The target was a thioredoxin-like fold domain-containing protein from Pseudomonadota.

Target sequence: MYAEKMNDKTMKLTLIGTGEPLLRLQKRLGCAATELGVTLQLDIEKDPGAVGLRYEQTPAVLAQGRCIVIGLPRTEEIVALLHALPETKAGAQE

Starting antibody Fv, numbered sequentially along each chain: VH: EVQLVESGGGLVQPGGSLRLSCAASGFTLSRYLMHWVRQAPGKGLEWVGLIVASKGLTIYDPKFQDRATISADNSKNTAYLQMNSLRAEDTAVYYCARSENGVLDYWGQGTLVTVSS VL: DIQMTQSPSSLSASVGDRVTITCRASRDIYNFLNWYQQKPGKAPKVLIYYTDNLEEGVPSRFSGSGSGTDYTLTISSLQPEDFATYYCLQFLKFPYTFGQGTKVEIK

Here is the predicted structure of the unmutated complex.
Amino acid sequence: MYAEKMNDKTMKLTLIGTGEPLLRLQKRLGCAATELGVTLQLDIEKDPGAVGLRYEQTPAVLAQGRCIVIGLPRTEEIVALLHALPETKAGAQE
Amino acid sequence: EVQLVESGGGLVQPGGSLRLSCAASGFTLSRYLMHWVRQAPGKGLEWVGLIVASKGLTIYDPKFQDRATISADNSKNTAYLQMNSLRAEDTAVYYCARSENGVLDYWGQGTLVTVSS
Amino acid sequence: DIQMTQSPSSLSASVGDRVTITCRASRDIYNFLNWYQQKPGKAPKVLIYYTDNLEEGVPSRFSGSGSGTDYTLTISSLQPEDFATYYCLQFLKFPYTFGQGTKVEIK
């Protein structure tokens, strides 16, 4: 079994919400990031209205200006959702 | 050119098993989610499940979870669907598709499975 | 599981007609909805993703709209190649679920 990171990609995500639901989502994101071998760079926005969301859509995650998670999916579902994101230009070979 | 080709369909007896293949070309299978979707004759589309090929992680519609296994062989750029304990209601065309951000943008042509005694 | 109900199940229309197909979700899906077209004997093809984004190469007569639980696919002027079955798909939560389909036939 190996534990070495497959690559050193950084994902920039914005978490939307407050309270214990947000903390649960943040924990699940951390677990998913470990599974994917990526580093998360997290910003937190407490006001869903600031990003065009309603309170009922929280907790939520935005990536690349798009909402990719609403609510509290299981960690394995978050792995699939993060894996499916288009690659960012930050680490691209350009 | 992106292409997906399913194979392995055919006639199977009730209680039997089958293994379908989805050969991908024009892209690296491990960079996408690979889905299986089926369609019974004259009926609508039904999502079976997916695989994150690089990690082997699978997600299924619960109604298939006890009978279906999705897998991938990254060296062959191929995904698989194994179905066990087949019944007549499993008769369908089985498609594979890739996705990015929830968009199933490329599909294979489908392979027909007929479950009949 | 989130259920998707399309209406109508089928319709007959003439070339040039405006066609509207609706999907209703059993709960809010927050625009996590795609539209697919399927011709007989062929695989589905994505038309619209994330409610209102037109897939590259899809004619501009197709458009999508909606929010909450109610979503609409519109074909502004039906063409001969548009006679097909149309499906919506929600992708908010696993399992992904399709509507039952809407068959558009020549009248």
């Amino acid at each position: 079994m190996y534990a070495e990171k497959m690559n050193d990609k950084t994902m920039k995500l914005t978490l939307i919400g407050t309270g214990e639901p947000l903390l649960r989502l943040q924990k699940r994101l951390g677990c998913a990031a470990t599974e994917l071998g990526v580093t998360l760079q997290l910003d937190i926005e407490k006001d869903p209205g600031a990003v065009g969301l309603r309170y009922e859509q929280t907790p939520a995650v935005l990536a690349q200006g798009r909402c990719i998670v609403i609510g509290l999916p299981r960690t394995e579902e978050i792995v699939a959702l993060l894996h499916a994101l288009p690659e960012t230009k930050a680490g691209a070979q350009e | 050119e992106v292409q997906l080709v399913e194979s392995g369909g055919g006639l199977v007896q009730p209680g039997g098993s089958l293994r379908l293949s989805c050969a991908a070309s024009g892209f690296t299978l491990s960079r996408y989610l690979m889905h299986w979707v089926r369609q019974a004759p004259g009926k609508g589309l039904e999502w079976v499940g997916l695989i994150v090929a690089s990690k082997g992680l699978t997600i299924y519609d619960p109604k298939f979870q006890d009978r279906a296994t999705i897998s991938a062989d990254n060296s062959k750029n191929t995904a698989y669907l194994q179905m066990n304990s087949l019944r007549a209601e499993d008769t369908a065309v089985y498609y594979c598709a890739r996705s990015e951000n929830g968009v199933l943008d490329y599909w294979g042509q489908g392979t027909l499975v007929t479950v009949s005694s | 599981d989130i259920q998707m109900t399309q209406s109508p199940s089928s319709l007959s229309a003439s070339v040039g007609d405006r066609v509207t197909i609706t999907c209703r979700a059993s709960r809010d899906i927050y625009n996590f909805l795609n539209w697919y077209q399927q011709k007989p004997g062929k695989a589905p093809k994505v038309l619209i993703y994330y409610t209102d984004n037109l897939e590259e190469g899809v004619p501009s007569r197709f458009s999508g709209s909606g929010s909450g639980t109610d979503y609409t696919l519109t074909i502004s002027s039906l063409q001969p190649e548009d006679f097909a079955t149309y499906y919506c798909l929600q992708f908010l939560k696993f399992p992904y679920t399709f509507g039952q389909g809407t068959k558009v036939e020549i009248k």

All structures and binding effects described here came from computation, not from measurement.

## Candidate 1: heavy 31

The first substitution was R to Q at heavy position 31, in CDR-H1, where the arginine formed a salt bridge with target E87. Predicted affinity fell, and the starting sequence remained the working design. The variant could not be placed reliably on the target. Glutamine is polar but neutral, so the lost charge pairing was the likely cause.

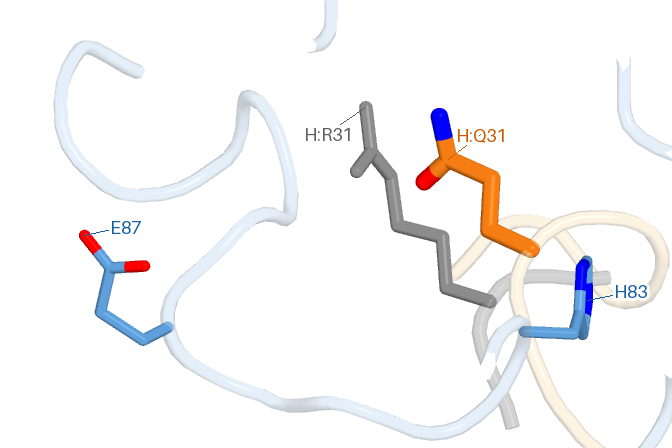
R to Q at heavy position 31, with the old side chain gray, the new one orange, and target H83 and E87 blue. The close-ups each come from a single predicted structure, whose polar contacts are dashed; the text follows the consensus of the predictions, so the two can differ.

## Candidate 2: heavy 52 and 59

Two CDR-H2 substitutions came together: V to L at heavy position 52 and I to N at heavy position 59. The valine lay against target A80 and H83, and the isoleucine against target E77. Computed binding went down sharply, and no dependable structure emerged. Leucine may have been too bulky, or asparagine too polar to replace the packing, but their effects could not be separated.

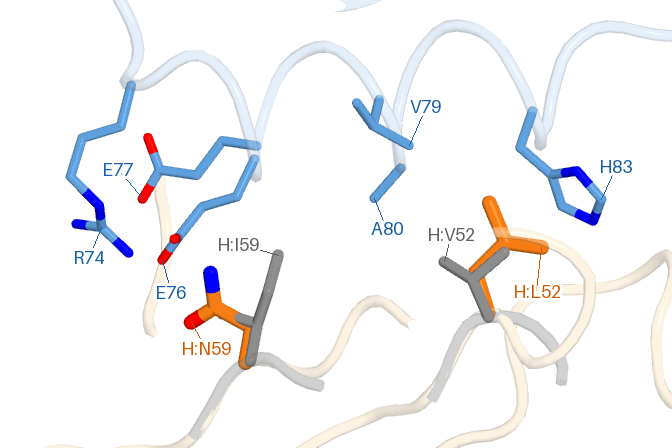
V to L at heavy position 52 and I to N at heavy position 59, overlaid on the earlier pose near target E77, A80 and H83.

## Candidate 3: light 28

In CDR-L1, D to N at light position 28 altered the salt-bridge partner of target R54. This candidate ranked far lower than the working design, and its binding geometry was uncertain. Asparagine has nearly the shape of aspartate without the charge, which suggests that the charge was what mattered.

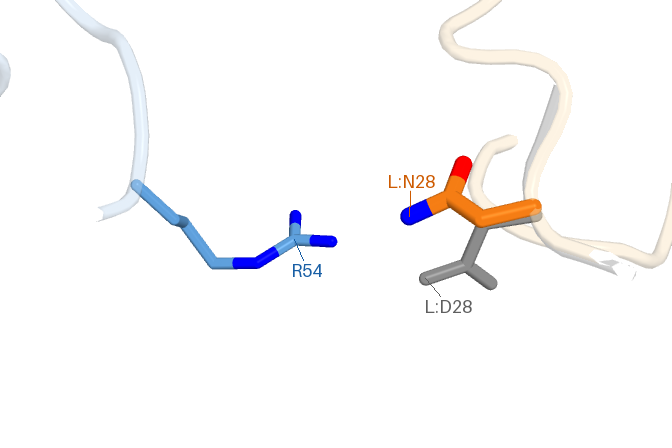
D to N at light position 28, overlaid on the earlier pose beside target R54.

## Candidate 4: heavy 57

L to I at heavy position 57 changed a CDR-H2 residue resting on target E76 and V79. The modelled interface deteriorated, leaving no trustworthy picture of the new contacts. Isoleucine is the same size as leucine but branches closer to the backbone, a shape that may have fitted this helix surface less well.

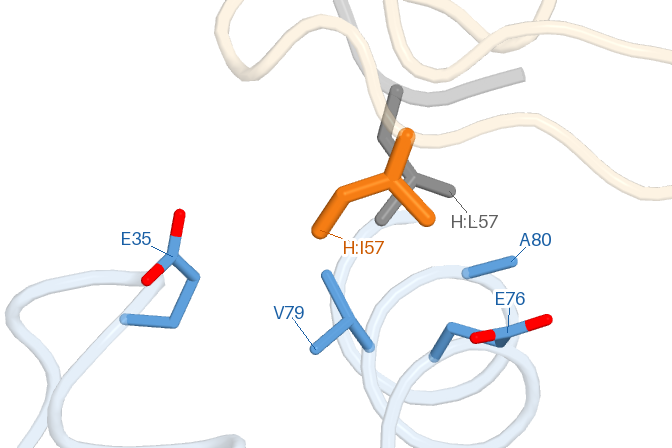
L to I at heavy position 57, with target E35, E76, V79 and A80.

## Candidate 5: heavy 52 and light 32

V to I at heavy position 52 was paired with F to Y at light position 32. The valine touched target A80 and H83, while the CDR-L1 phenylalanine covered target strand residues C67, I68 and I70. Predicted affinity fell steeply, and the complex could not be modelled with confidence. An extra carbon against the helix or a hydroxyl against the nonpolar strand could each have been costly.

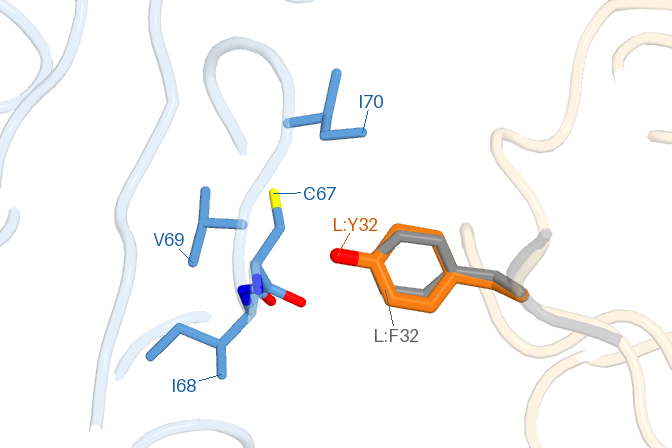
F to Y at light position 32, overlaid on the earlier pose beside target C67, I68, V69 and I70.

## Candidate 6: heavy 31

R to D at heavy position 31 replaced the arginine that paired with target E87. Computed binding dropped a long way, with no reliable placement of the antibody. The loss exceeded that with glutamine, as electrostatics would suggest: a neutral residue only gives up the attraction to a glutamate, whereas an acidic one can add repulsion.

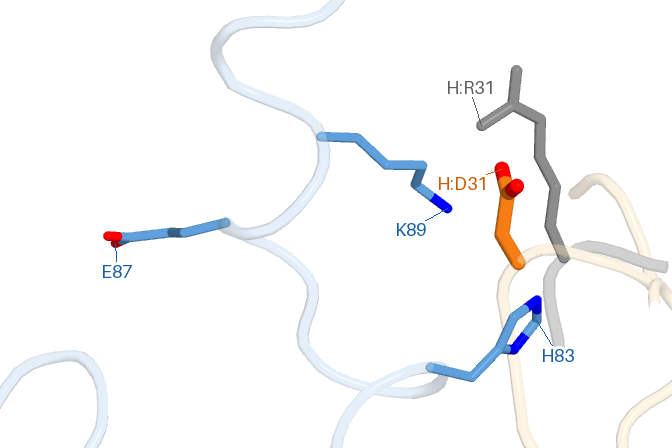
R to D at heavy position 31, with target H83, E87 and K89.

## Candidate 7: heavy 100 and light 28

This candidate combined E to D at heavy position 100, in CDR-H3, with D to Y at light position 28. The original glutamate leaned on target P86, and the original aspartate paired with target R54. It ranked far lower, and its contacts were unresolved. Removing the light-chain charge had already been costly alone and might suffice as an explanation, so the effect of shortening heavy E100 stayed unknown.

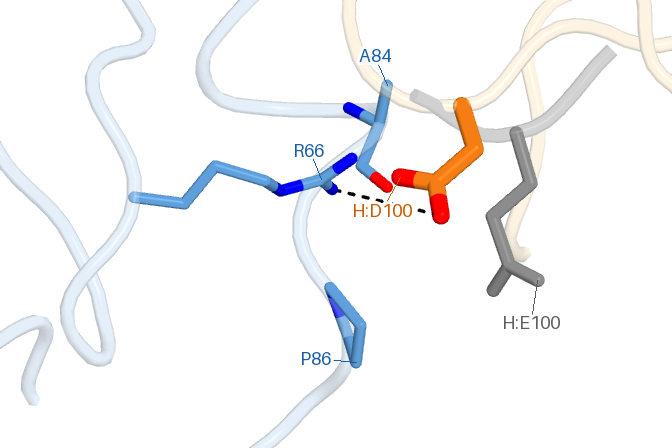
E to D at heavy position 100, with target R66, A84 and P86.

## Candidate 8: heavy 101

Next came N to R at heavy position 101, in CDR-H3. The asparagine touched target P86, and its backbone hydrogen-bonded to the backbone of target A84. Predicted affinity rose, and this became the working design.

The arginine kept those interactions and also reached target Q64, packing against it and forming a hydrogen bond. That added reach may have outweighed the drawback of bringing a positive charge close to target R66.

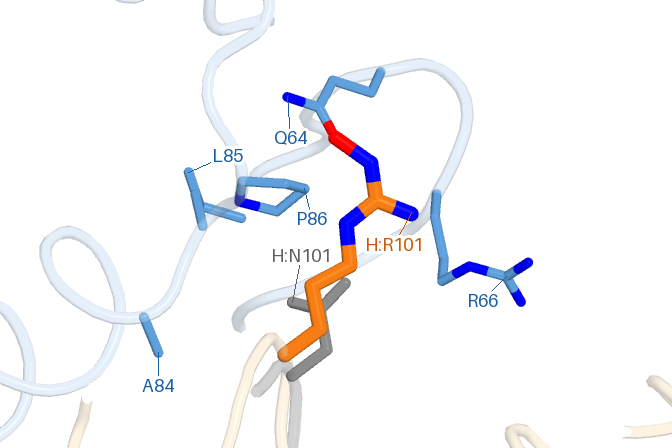
N to R at heavy position 101, with target Q64, R66, A84 and P86.

## Candidate 9: heavy 33

L to N at heavy position 33 put a polar side chain in CDR-H1, where leucine had sat against target A80 and A84. The modelled interface improved, and the substitution was carried forward.

The asparagine hydrogen-bonded to target H83 and to the backbone of target A80. These directional bonds probably served better than the leucine's packing. Even a patch of alanines offers polar partners through its backbone.

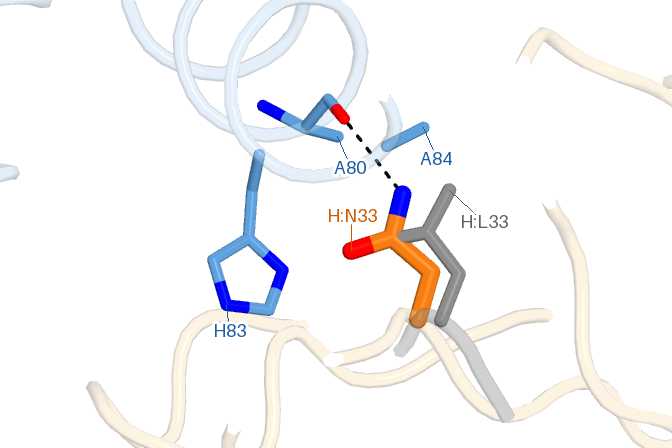
L to N at heavy position 33, with target A80, H83 and A84.

## Candidate 10: heavy 99 and 101

S to D at heavy position 99 accompanied R to Q at heavy position 101. The serine only grazed target A84. In the working design, the arginine held its backbone bond to target A84, touched target L85 and P86, and still lay near target R66. Computed binding went up, and both substitutions were kept.

Heavy D99 remained a marginal contact, while heavy Q101 preserved the backbone bond and packing without the positive charge. Heavy S54 also came into contact with target H83. Relief of repulsion from target R66 is a plausible reason, although neither substitution was tested alone.

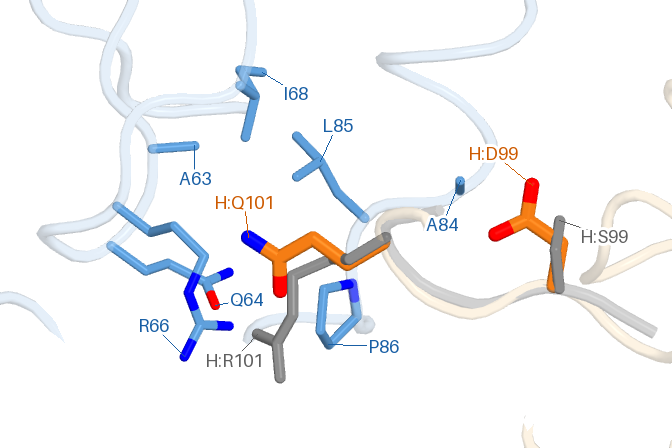
S to D at heavy position 99 and R to Q at heavy position 101, with target R66, A84, L85 and P86.

## Candidate 11: heavy 101

Q to P at heavy position 101 replaced the glutamine that touched target L85 and P86 and bonded through its backbone to target A84. The candidate ranked lower, so glutamine stayed. Proline lay against the same target residues, but the hydrogen bond was gone. Proline has no backbone NH and restricts loop geometry, either of which could explain the loss.

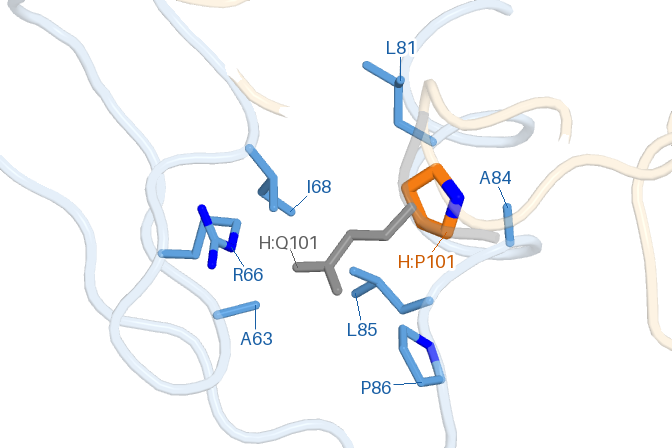
Q to P at heavy position 101, with target A84, L85 and P86.

## Candidate 12: heavy 55

K to F at heavy position 55 exchanged a CDR-H2 lysine that lay along target L36. Predicted affinity fell. Phenylalanine still touched that leucine, while heavy S54 lost its contact with target H83. A flexible, charged side chain may suit this spot better than a ring, though the contacts gave no clear explanation.

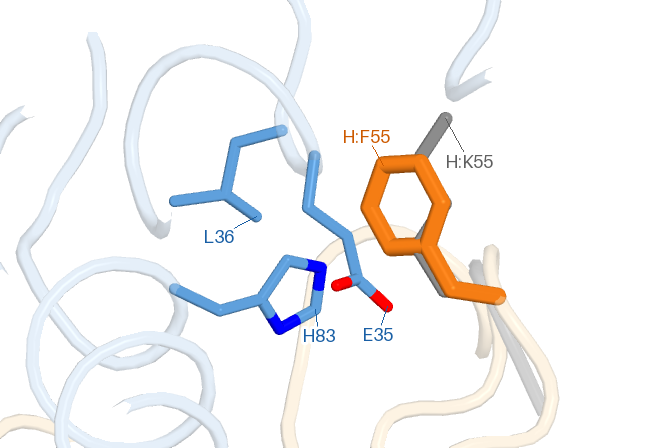
K to F at heavy position 55, with target E35, L36 and H83.

## Candidate 13: heavy 30

S to T at heavy position 30 added a methyl group to a CDR-H1 residue whose backbone hydrogen-bonded to target H83. Computed binding was essentially unchanged, and the working design kept serine. Threonine made the same bond, which presumably depended little on the side chain. The contact between heavy S54 and target H83 disappeared again, here without evident cost.

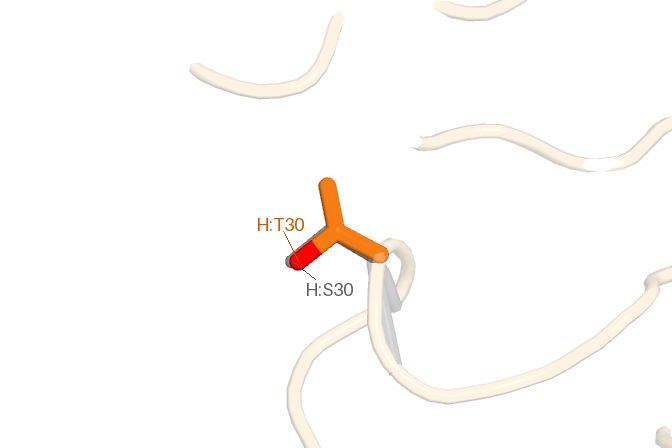
S to T at heavy position 30, with no target residue close enough to be drawn.

## Candidate 14: heavy 32

Y to W at heavy position 32 enlarged a CDR-H1 ring that only brushed target H83. The candidate ranked about level and was not adopted. Tryptophan made similarly faint contact, and heavy S54 no longer rested on that histidine. The position was probably too peripheral for a larger ring to help.

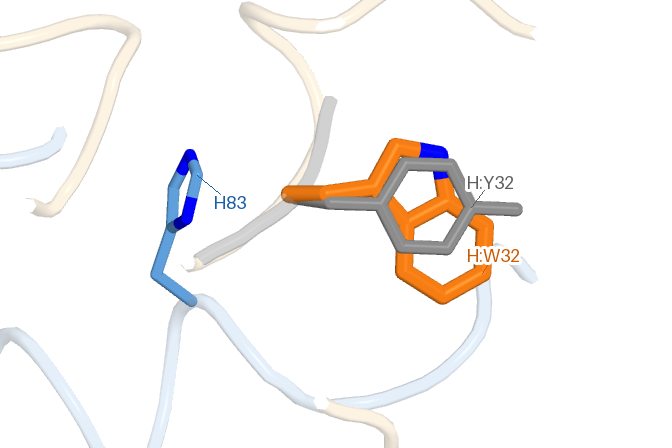
Y to W at heavy position 32, beside target H83.

## Candidate 15: light 49

Y to G at light position 49 removed a framework side chain in glancing contact with target R66. Predicted affinity held roughly steady, and tyrosine was retained. Glycine made no consistent contact, and light F94 lost touch with target L81. The tyrosine apparently contributed little to the modelled interface.

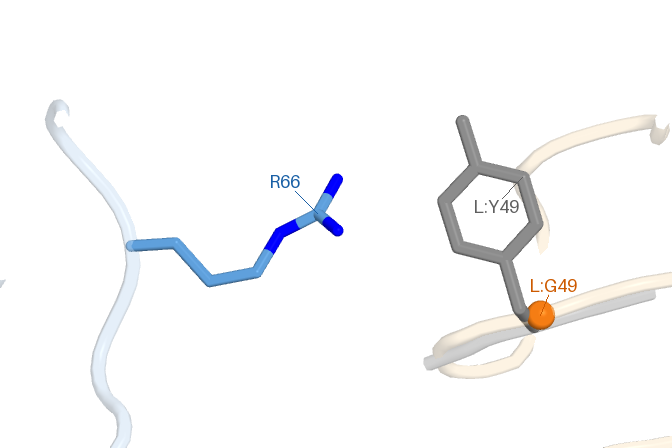
Y to G at light position 49, beside target R66.

## Candidate 16: heavy 59 and light 32

I to K at heavy position 59 came with F to S at light position 32. The isoleucine touched target E77, and the phenylalanine covered target C67, I68 and I70. The modelled interface deteriorated severely, and no credible arrangement was found. Lysine could in principle pair with the glutamate, but any such benefit was not apparent. Stripping the ring from the strand was a likely cost, though the lysine may have hurt too.

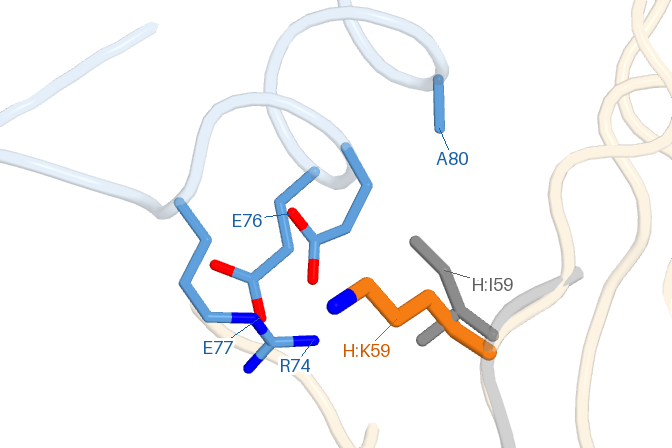
I to K at heavy position 59, overlaid on the earlier pose near target R74, E76, E77 and A80.

## Candidate 17: heavy 100 and 102

Two aromatic residues entered CDR-H3 through E to Y at heavy position 100 and G to F at heavy position 102. The glutamate rested on target P86, and the glycine had no stable contact. Computed binding went up, and both substitutions joined the working design.

Heavy F102 settled against target I68, L81, A84 and L85, a hydrophobic patch spanning strand, helix and loop. Heavy Y100 only skimmed target A84 and P86. Packing was lost between heavy S54 and target H83, and between heavy Q101 and target L85. Burial of the patch plausibly outweighed these losses, but neither substitution was isolated.

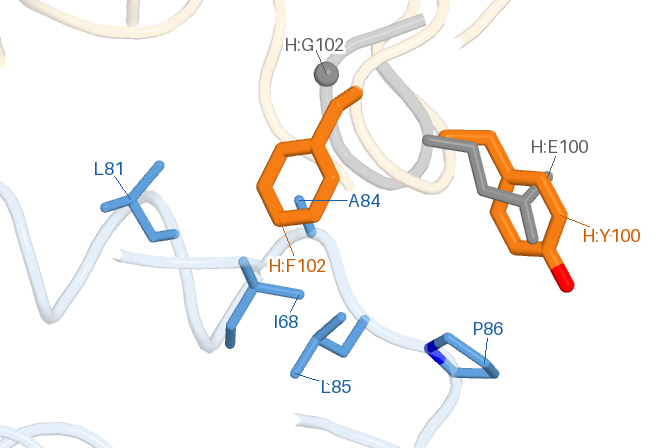
E to Y at heavy position 100 and G to F at heavy position 102, with target I68, L81, A84, L85 and P86.

## Candidate 18: heavy 52 and light 94

V to I at heavy position 52 was combined with F to I at light position 94, in CDR-L3. The valine now touched target V79, A80 and H83, and the phenylalanine touched target E77 and L81. Predicted affinity fell sharply, and neither substitution was kept.

Heavy I52 retained the valine's partners and heavy I59 gained contact with target E76, but light I94 reached only target E77. Uncovering target L81 or crowding the helix may have contributed. However, candidate 15 had lost the same L81 contact without penalty, so the contacts did not fully explain the drop.

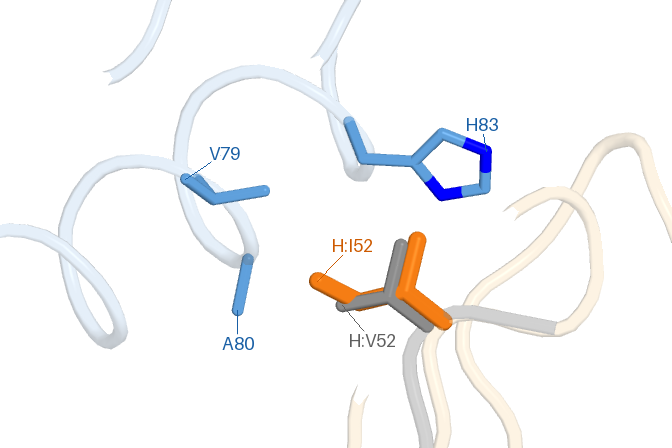
V to I at heavy position 52, with target V79, A80 and H83.

## What the predictions favored

The best design was candidate 17, which ranked far higher than the start and had a confidently modelled interface. It differed from the start at heavy N33, D99, Y100, Q101 and F102.

Its sequence: VH: EVQLVESGGGLVQPGGSLRLSCAASGFTLSRYNMHWVRQAPGKGLEWVGLIVASKGLTIYDPKFQDRATISADNSKNTAYLQMNSLRAEDTAVYYCARDYQFVLDYWGQGTLVTVSS VL: DIQMTQSPSSLSASVGDRVTITCRASRDIYNFLNWYQQKPGKAPKVLIYYTDNLEEGVPSRFSGSGSGTDYTLTISSLQPEDFATYYCLQFLKFPYTFGQGTKVEIK

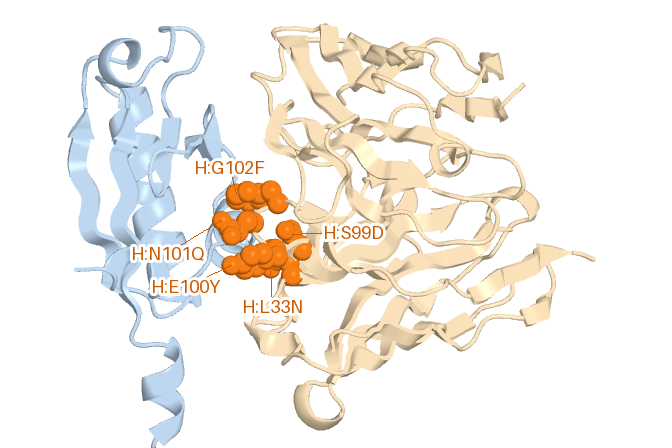
The whole final complex, with the target pale blue, the binder pale orange, and side chains that differ from the start as orange spheres.

The predictions favored a binder that covered the target's helix and neighbouring strand with closely fitted side chains. Aromatic rings suited the hydrophobic surface: heavy F102 over target I68, L81, A84 and L85, light F32 on the strand, and light F94 on target E77 and L81. Light Y30 and Y50 also lined the strand but were never varied. Along the helix, the preferred arrangement had aliphatic heavy V52, L57 and I59, with a small hydrogen-bonding residue, heavy N33, facing target A80 and H83.

Charge and backbone chemistry completed the picture. The models favored a positive residue at heavy 31 for target E87 and a negative one at light 28 for target R54. Heavy 101 did best with a residue able to keep the backbone bond to target A84, probably without a positive charge beside target R66. Heavy 30, heavy 32 and light 49 tolerated the substitutions tried.

The predictions argued against removing either salt bridge, and against proline at heavy 101, isoleucine at heavy 57 and phenylalanine at heavy 55. Enlarging heavy V52 or replacing heavy I59, light F32 or light F94 also looked unfavorable, although that evidence came only from paired substitutions.